# Reading a minibinder's interface with a secreted protein

The target is a secreted protein, and the sequence used here may be just one domain of it. The binding site spans several of its strands and their neighboring loops, mixing hydrophobic side chains with polar and charged ones.

Target sequence: MKYLTRTLCLTLLLSPLAQASSEAAWQQHDKNLQQACLQASGLKAVKVVGKPIMYDDSVDYDALLLEGSYPQKHMKNQLGRELCLYQRQSGKAVVSEADQLRVVK

Starting design, an 80-residue minibinder: QRHHPSDDDGARLEVEDPETLIEIGRKMLEKEGGSPRAQRRFEEAEAELREIYRRNGEITSEDVEAFLAALAAILKALRQ

The predicted pose of the binder on its target:
């Protein structure tokens, strides 16, 4: 006979709340990624260039290009770029100067 | 449920030559306190990227992603 207990498990799998949780987790990841990269930057008035480049989950990192002004006086506010690698698992970011790195659509 | 809008943009990173990307990676490894093992793995990755450039005359976006994936694996191992 059909078993009523099976219906309880199936309804949880199709819950609209589960879909909202996935979307919220995605939005939180993007926010954490951007905040970590901006905080790690050594540039003044730094901003994100383009959108994050997300690699396969096995890589555990995302890439983000940053742009701002060099803070040293002798650089005369020259624009610079940084590449940020954000580690998803730890939430930590590392940045390096990347003046000739480009984002292409 | 699994549609991420940024995934559909097709944005990619590009460089004109391997030395730009290699220098970026070298500085990142130095900031993370690289080990002799990490340095050797990095040298293997830079040699591969240089060989790709020597053979093909260009570095594609896929080549950049492969190099960054190798760098990420090295950095992940350092943090464990």
């Amino acid at each position: 006979m059909k078993y009523l207990t099976r219906t309880l498990c199936l309804t949880l799998l199709l819950s609209p709340l589960a879909q909202a949780s996935s979307e919220a987790a995605w939005q939180q990841h993007d926010k954490n990624l951007q905040q970590a990269c901006l905080q790690a930057s050594g540039l003044k008035a730094v901003k994100v260039v383009g959108k994050p480049i997300m690699y396969d989950d096995s890589v555990d990192y995302d890439a983000l290009l940053l742009e701002g002004s060099y803070p040293q006086k002798h650089m005369k506010n020259q624009l610079g770029r940084e590449l940020c690698l954000y580690q998803r698992q730890s939430g930590k970011a590392v940045v390096s100067e990347a003046d000739q790195l480009r984002v292409v659509k | 449920q699994r549609h991420h809008p940024s995934d559909d943009d097709g944005a990619r990173l590009e460089v004109e030559d391997p030395e730009t990307l290699i220098e970026i990676g070298r500085k990142m490894l130095e900031k993370e306190g690289g080990s002799p093992r990490a340095q050797r793995r990095f040298e293997e990755a830079e040699a591969e990227l240089r060989e790709i450039y020597r053979r093909n005359g260009e570095i594609t976006s896929e080549d950049v992603e492969a190099f960054l994936a190798a760098l990420a694996a090295i950095l992940k191992a350092l943090r464990q």

All structures and binding effects described here are predicted by computation, and none is measured in a laboratory. Each variant makes one edit to the best design so far and is compared with it.

## 1. Glu32 to Ala

Problem: What happens when Glu32, in the binder's first helix, is trimmed to Ala?

Solution: The variant ranks worse and is dropped. Glu32 rests against the target's Val94, while Ala keeps no lasting contact. Glutamate's carbon stem may provide nonpolar cover that a methyl group cannot.

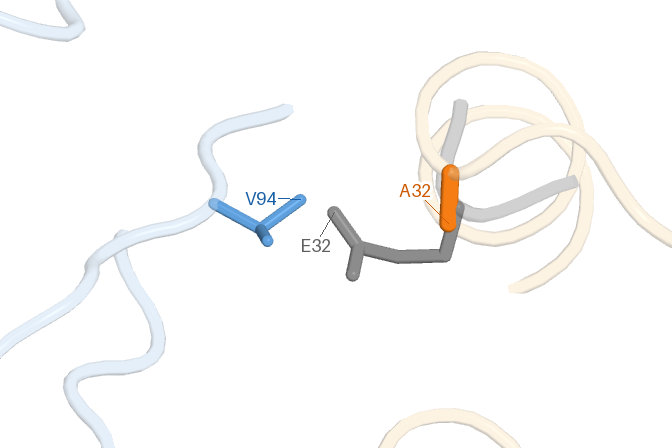
Glu32 to Ala beside the target's Val94, with the old side chain gray, the new one orange and target residues blue. Throughout, dashed lines are the polar contacts of just the one model drawn; the description keeps to bonds found in a majority of the models.

## 2. Pro5 to Val

Problem: Does changing Pro5 to Val in the binder's N-terminal loop matter?

Solution: The ranking hardly moves, so Pro stays. Neither residue holds onto the target. Binder His4 loses contact with target Trp26, and binder Asp9 with target Lys51, suggesting that these contacts contribute little.

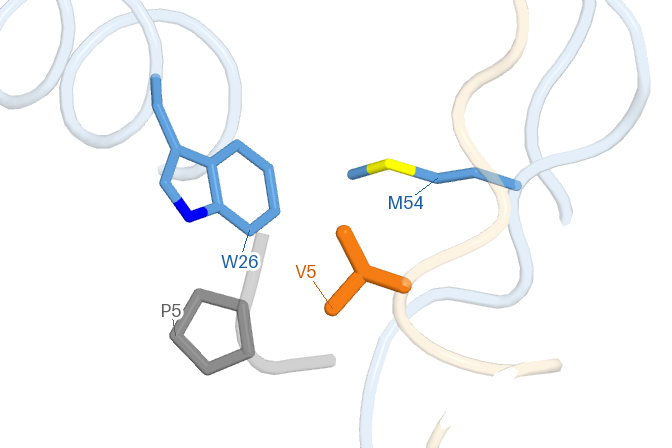
Pro5 to Val near target Trp26 and Met54, with the old binder laid onto the new pose.

## 3. Leu13 to Asp

Problem: Further along that loop, how does Leu13 to Asp fare?

Solution: This variant is far less likely to bind, by the model, and is discarded. Leu13 nestles against the target's Ile53 and Leu101; with Asp, the binder cannot be placed reliably. Putting a charge against these hydrophobic residues probably costs water interactions that nothing replaces.

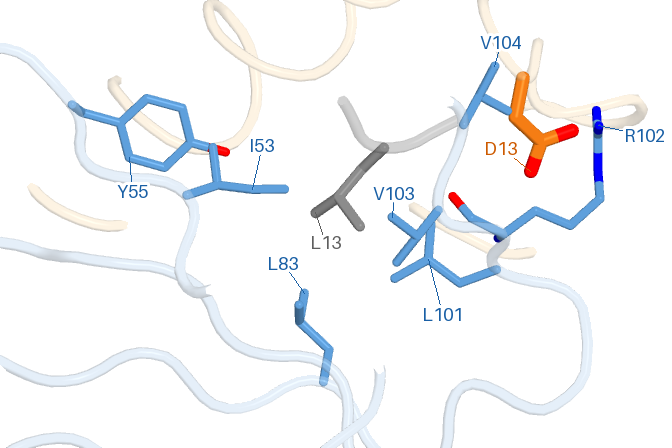
Leu13 to Asp near target Ile53, Leu83 and Leu101, with the variant laid onto the earlier design's pose.

## 4. Asp9 to Ala

Problem: What follows from changing the loop's Asp9 to Ala?

Solution: Predicted binding is about the same, and Asp remains. Asp9 lies against target Lys51, which Ala only grazes. Binder Ala11 picks up contact with that lysine, perhaps compensating.

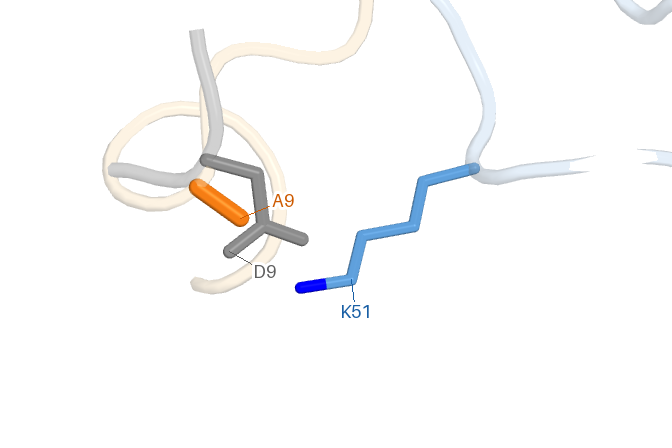
Asp9 to Ala beside target Lys51.

## 5. Thr20 to Met

Problem: How does the first helix respond to Thr20 to Met?

Solution: The variant ranks about level and is not adopted. Both side chains touch target Gln100, so the longer one finds no new partner. Binder Leu13 gains contact with target Val103, while binder Glu14 loses its salt bridge to target Arg102.

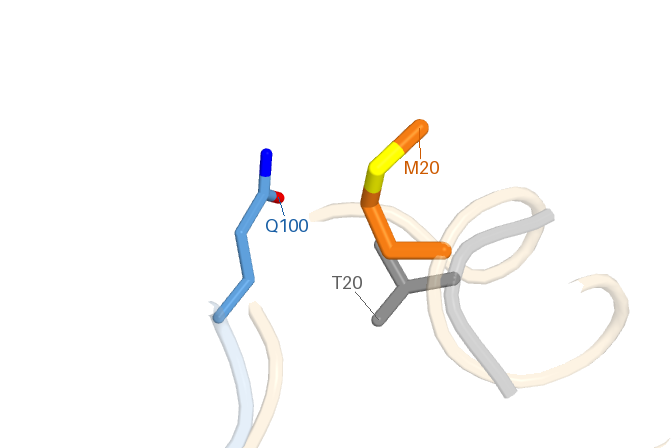
Thr20 to Met beside target Gln100.

## 6. Lys27 to Ser

Problem: In the same helix, what does Lys27 to Ser do?

Solution: The edit is predicted to stabilize the complex, and this becomes the best design so far. A salt bridge to target Glu97 gives way to a hydrogen bond with target Ser96. Binder Leu13 also reaches target Val103, while binder Asp9 leaves target Lys51. A short polar side chain may pay less to be held in place than a long, flexible lysine.

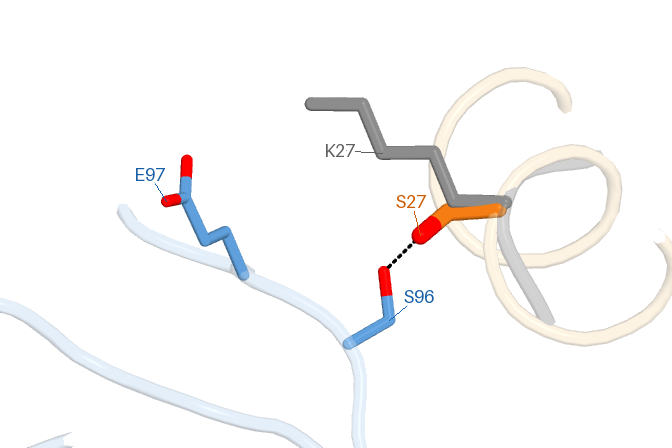
Lys27 to Ser with target Ser96 and Glu97.

## 7. Arg79 to Asn

Problem: At the end of the binder's third helix, what comes of Arg79 to Asn?

Solution: The ranking is essentially unchanged, so Arg stays. Arg79 hydrogen-bonds to target Gln87 and leans on it, but also lies against the like-charged target Lys92. Asn bonds to Gln87 and target Tyr61. Relief from repulsion and the new bond may offset the lost packing.

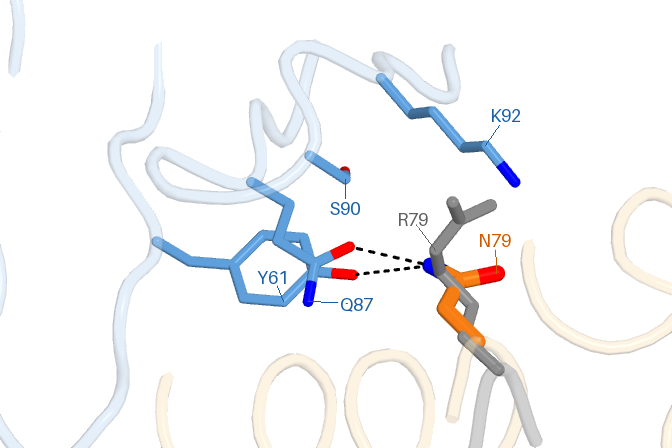
Arg79 to Asn among target Tyr61, Gln87, Ser90 and Lys92.

## 8. Ala69 to Gly

Problem: What is the effect of Ala69 to Gly within the third helix?

Solution: The variant ranks better and is carried forward, keeping Ser27. Ala69 only brushes target Val59, whereas the Gly backbone hydrogen-bonds to target Tyr55. The binder settles differently: its Arg12, Leu13 and Glu14 gain packing against target Val104, Leu65 and Arg102, respectively, while its Leu68 leaves Tyr55. Glycine usually weakens a helix, but removing the methyl group may allow a closer fit here.

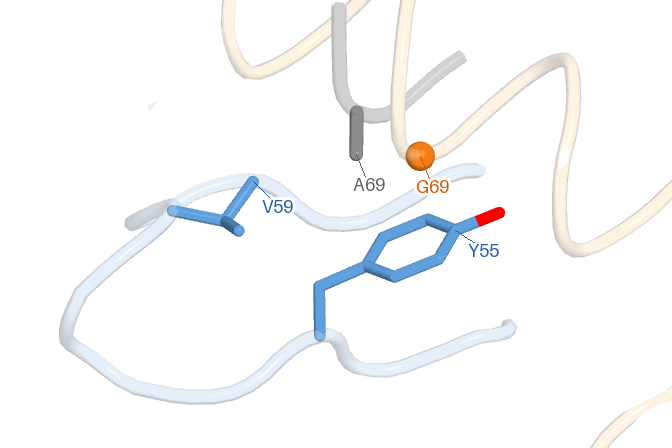
Ala69 to Gly with target Tyr55 and Val59.

## 9. Glu65 to Asp

Problem: One helical turn earlier, how does shortening Glu65 to Asp play out?

Solution: The edit is predicted to destabilize the complex greatly and is rejected. Glu65 lies against target Ile53 and Tyr55, and its backbone hydrogen-bonds to Tyr55. Asp still touches the tyrosine, but the backbone bonds from both binder positions 65 and 69 disappear.

Binder Leu13 and Glu14 also lose some packing, and new contacts, including a salt bridge from binder Glu16 to target Arg102, do not compensate. A charge held closer to the backbone may disturb the fit around Tyr55.

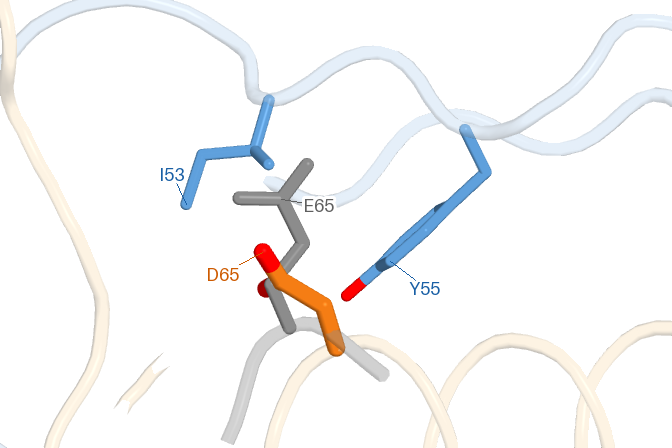
Glu65 to Asp with target Ile53 and Tyr55.

## 10. Glu65 to Ala

Problem: And if the binder's Glu65 becomes Ala instead?

Solution: The two designs rank about equally, and Glu is retained. Ala gives up the packing against target Ile53 and Tyr55 but preserves the backbone bond to Tyr55; binder Lys76 also slips off target Ser58. Set beside Asp, this suggests that the backbone bonding matters more than side-chain length or charge retention.

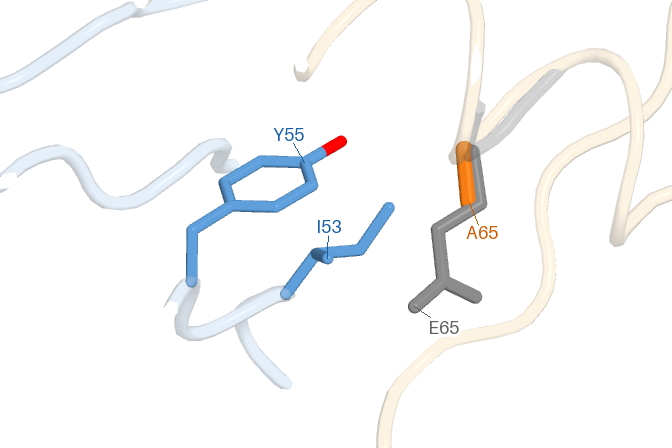
Glu65 to Ala with target Ile53 and Tyr55.

## 11. Met28 to Ser

Problem: Back in the first helix, what does Met28 to Ser bring?

Solution: By the model, binding becomes less likely, so Met stays. Met28 spreads across target Leu83, Cys84, Leu85, Val94, Val95 and Ser96. Ser offers only a hydrogen bond to Ser96, probably leaving this largely hydrophobic patch poorly covered.

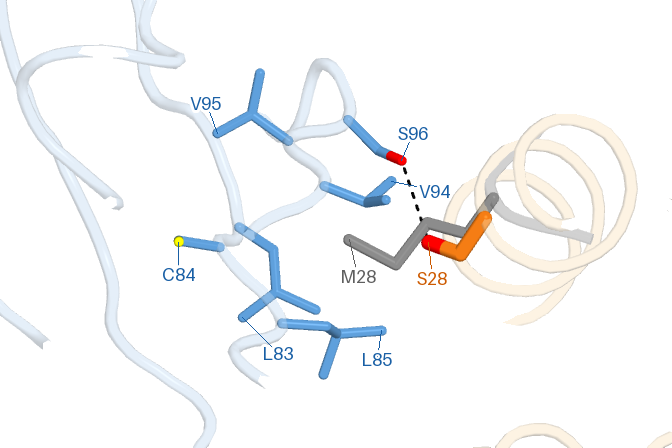
Met28 to Ser over target Leu83 to Leu85 and Val94 to Ser96.

## 12. Ser6 to Lys

Problem: Does Ser6 to Lys in the N-terminal loop make a difference?

Solution: Predicted binding changes little, and the edit is set aside. Neither side chain engages the target consistently, so the added charge seems to have nothing to act on.

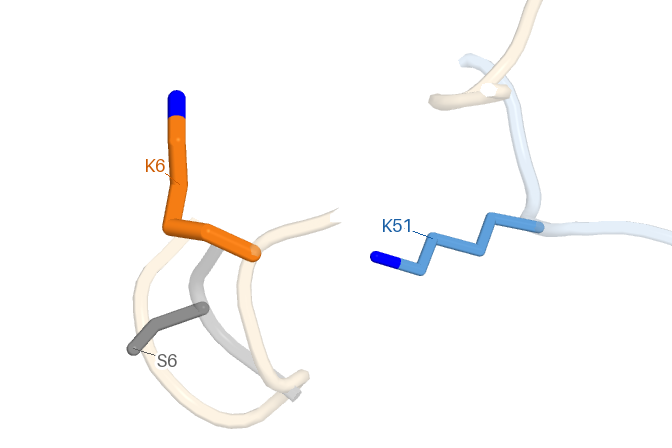
Ser6 to Lys, shown with target Lys51.

## 13. Arg12 to Lys

Problem: What results from changing the loop's Arg12 to Lys?

Solution: The variant ranks much the same, so Arg remains. Both residues touch target Val104 and pair with it backbone to backbone, a bond that needs no particular side chain. Binder Ala11 gains contact with target Gly50, while binder Leu13 and Lys76 lose target Leu65 and Ser58, respectively.

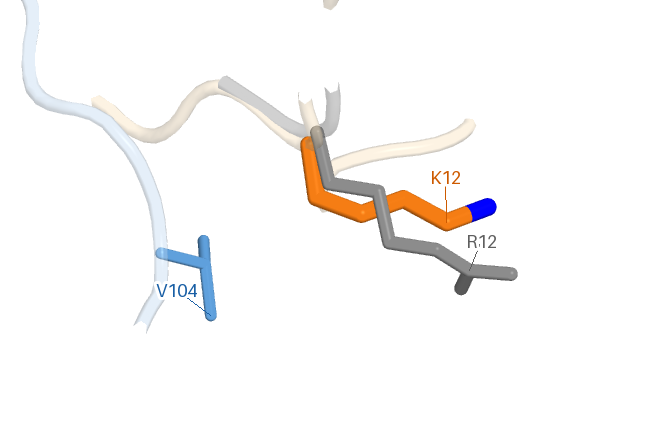
Arg12 to Lys beside target Val104.

## 14. Met28 to Ile

Problem: How does the first helix take Met28 to Ile?

Solution: Predicted stability holds about steady, and Met is kept. Ile covers less of the patch but still meets target Leu85, Val94 and Ser96, and binder Pro5 gains contact with target Trp26. Given the result with Ser, hydrophobic bulk seems more important here than methionine's exact shape.

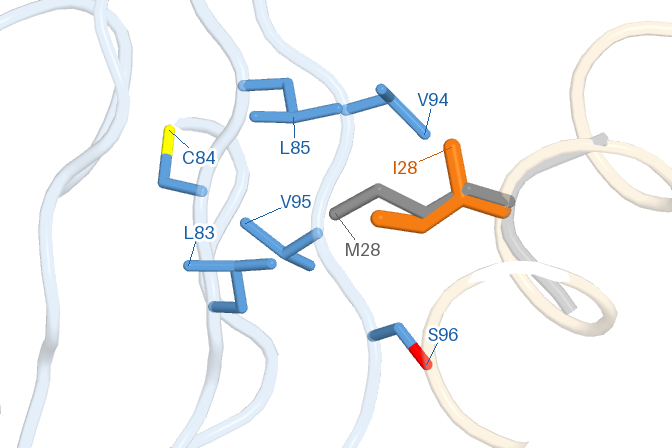
Met28 to Ile over target Leu83 to Leu85 and Val94 to Ser96.

## 15. Glu32 to Val

Problem: One turn along, what happens with Glu32 to Val?

Solution: There is no real change in ranking, and Glu stays. In this design Glu32 only skims target Val94, while Val sits against it. The firmer contact brings no evident gain. Ala, tested in the starting design, may simply be too small, though the different backgrounds make that tentative.

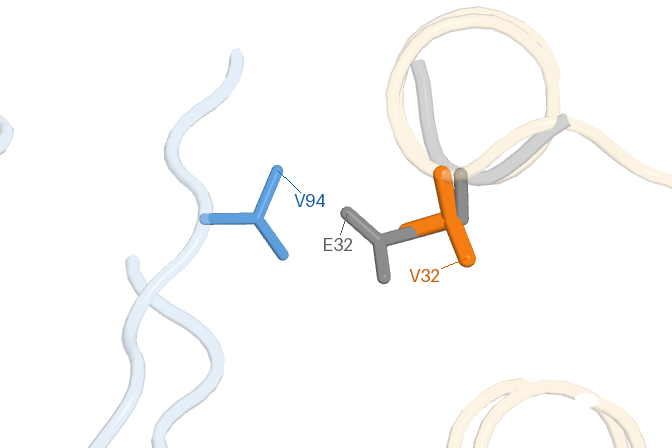
Glu32 to Val beside target Val94.

## 16. Leu68 to Met

Problem: In the third helix, what does Leu68 to Met do?

Solution: The variant ranks far worse and is not kept. Leu68 sits against target Leu83, but Met contacts target Leu85 instead, and the binder repositions. Binder Leu13 trades target Leu65 and Val103 for Leu83, and binder Glu14 loses its packing against target Arg102. Both residues are hydrophobic, so leucine's branched shape is probably what holds the arrangement.

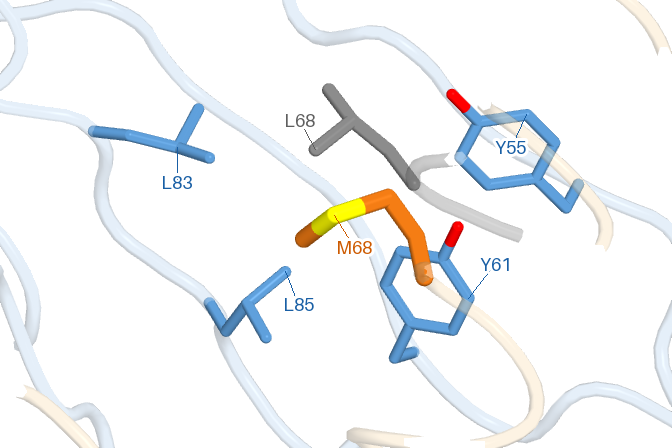
Leu68 to Met among target Tyr55, Tyr61, Leu83 and Leu85.

## What this target wants from a binder

The best design overall comes from variant 8 and combines Lys27 to Ser with Ala69 to Gly. It ranks far better than the start, and its interface is predicted with confidence.

Final design: QRHHPSDDDGARLEVEDPETLIEIGRSMLEKEGGSPRAQRRFEEAEAELREIYRRNGEITSEDVEAFLGALAAILKALRQ

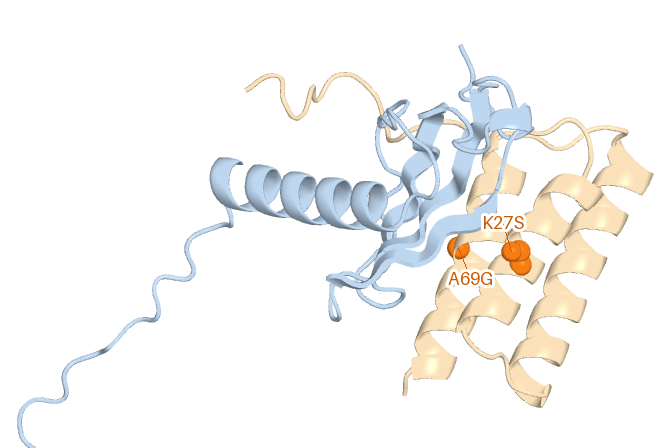
The final complex, with the target pale blue, the binder pale orange and the side chains that differ from the start as orange spheres.

The predictions favor hydrophobic side chains on the target's nonpolar surface: binder Leu13 against target Ile53, Leu65, Leu101 and Val103; Met or Ile at binder position 28 over target Leu85 and Val94; and binder Leu68 against target Leu83. Binder Val15, Ile24, Leu71, Ala72 and Leu75 extend this surface, though no variant tests them.

Around it, the predictions favor small residues and backbone hydrogen bonds. Binder Ser27 bonds to target Ser96, and Gly69 joins binder position 65, either Glu or Ala, in bonding to target Tyr55. Binder Arg12 and Glu14 pair with the backbone of target Val104 and Arg102. Binder positions 5, 6, 9, 12, 20 and 79 tolerate the edits tried.

The binder edits to avoid, by the model, are Asp at 13 or 65 and Met at 68, followed by Ser at 28 and Ala at 32.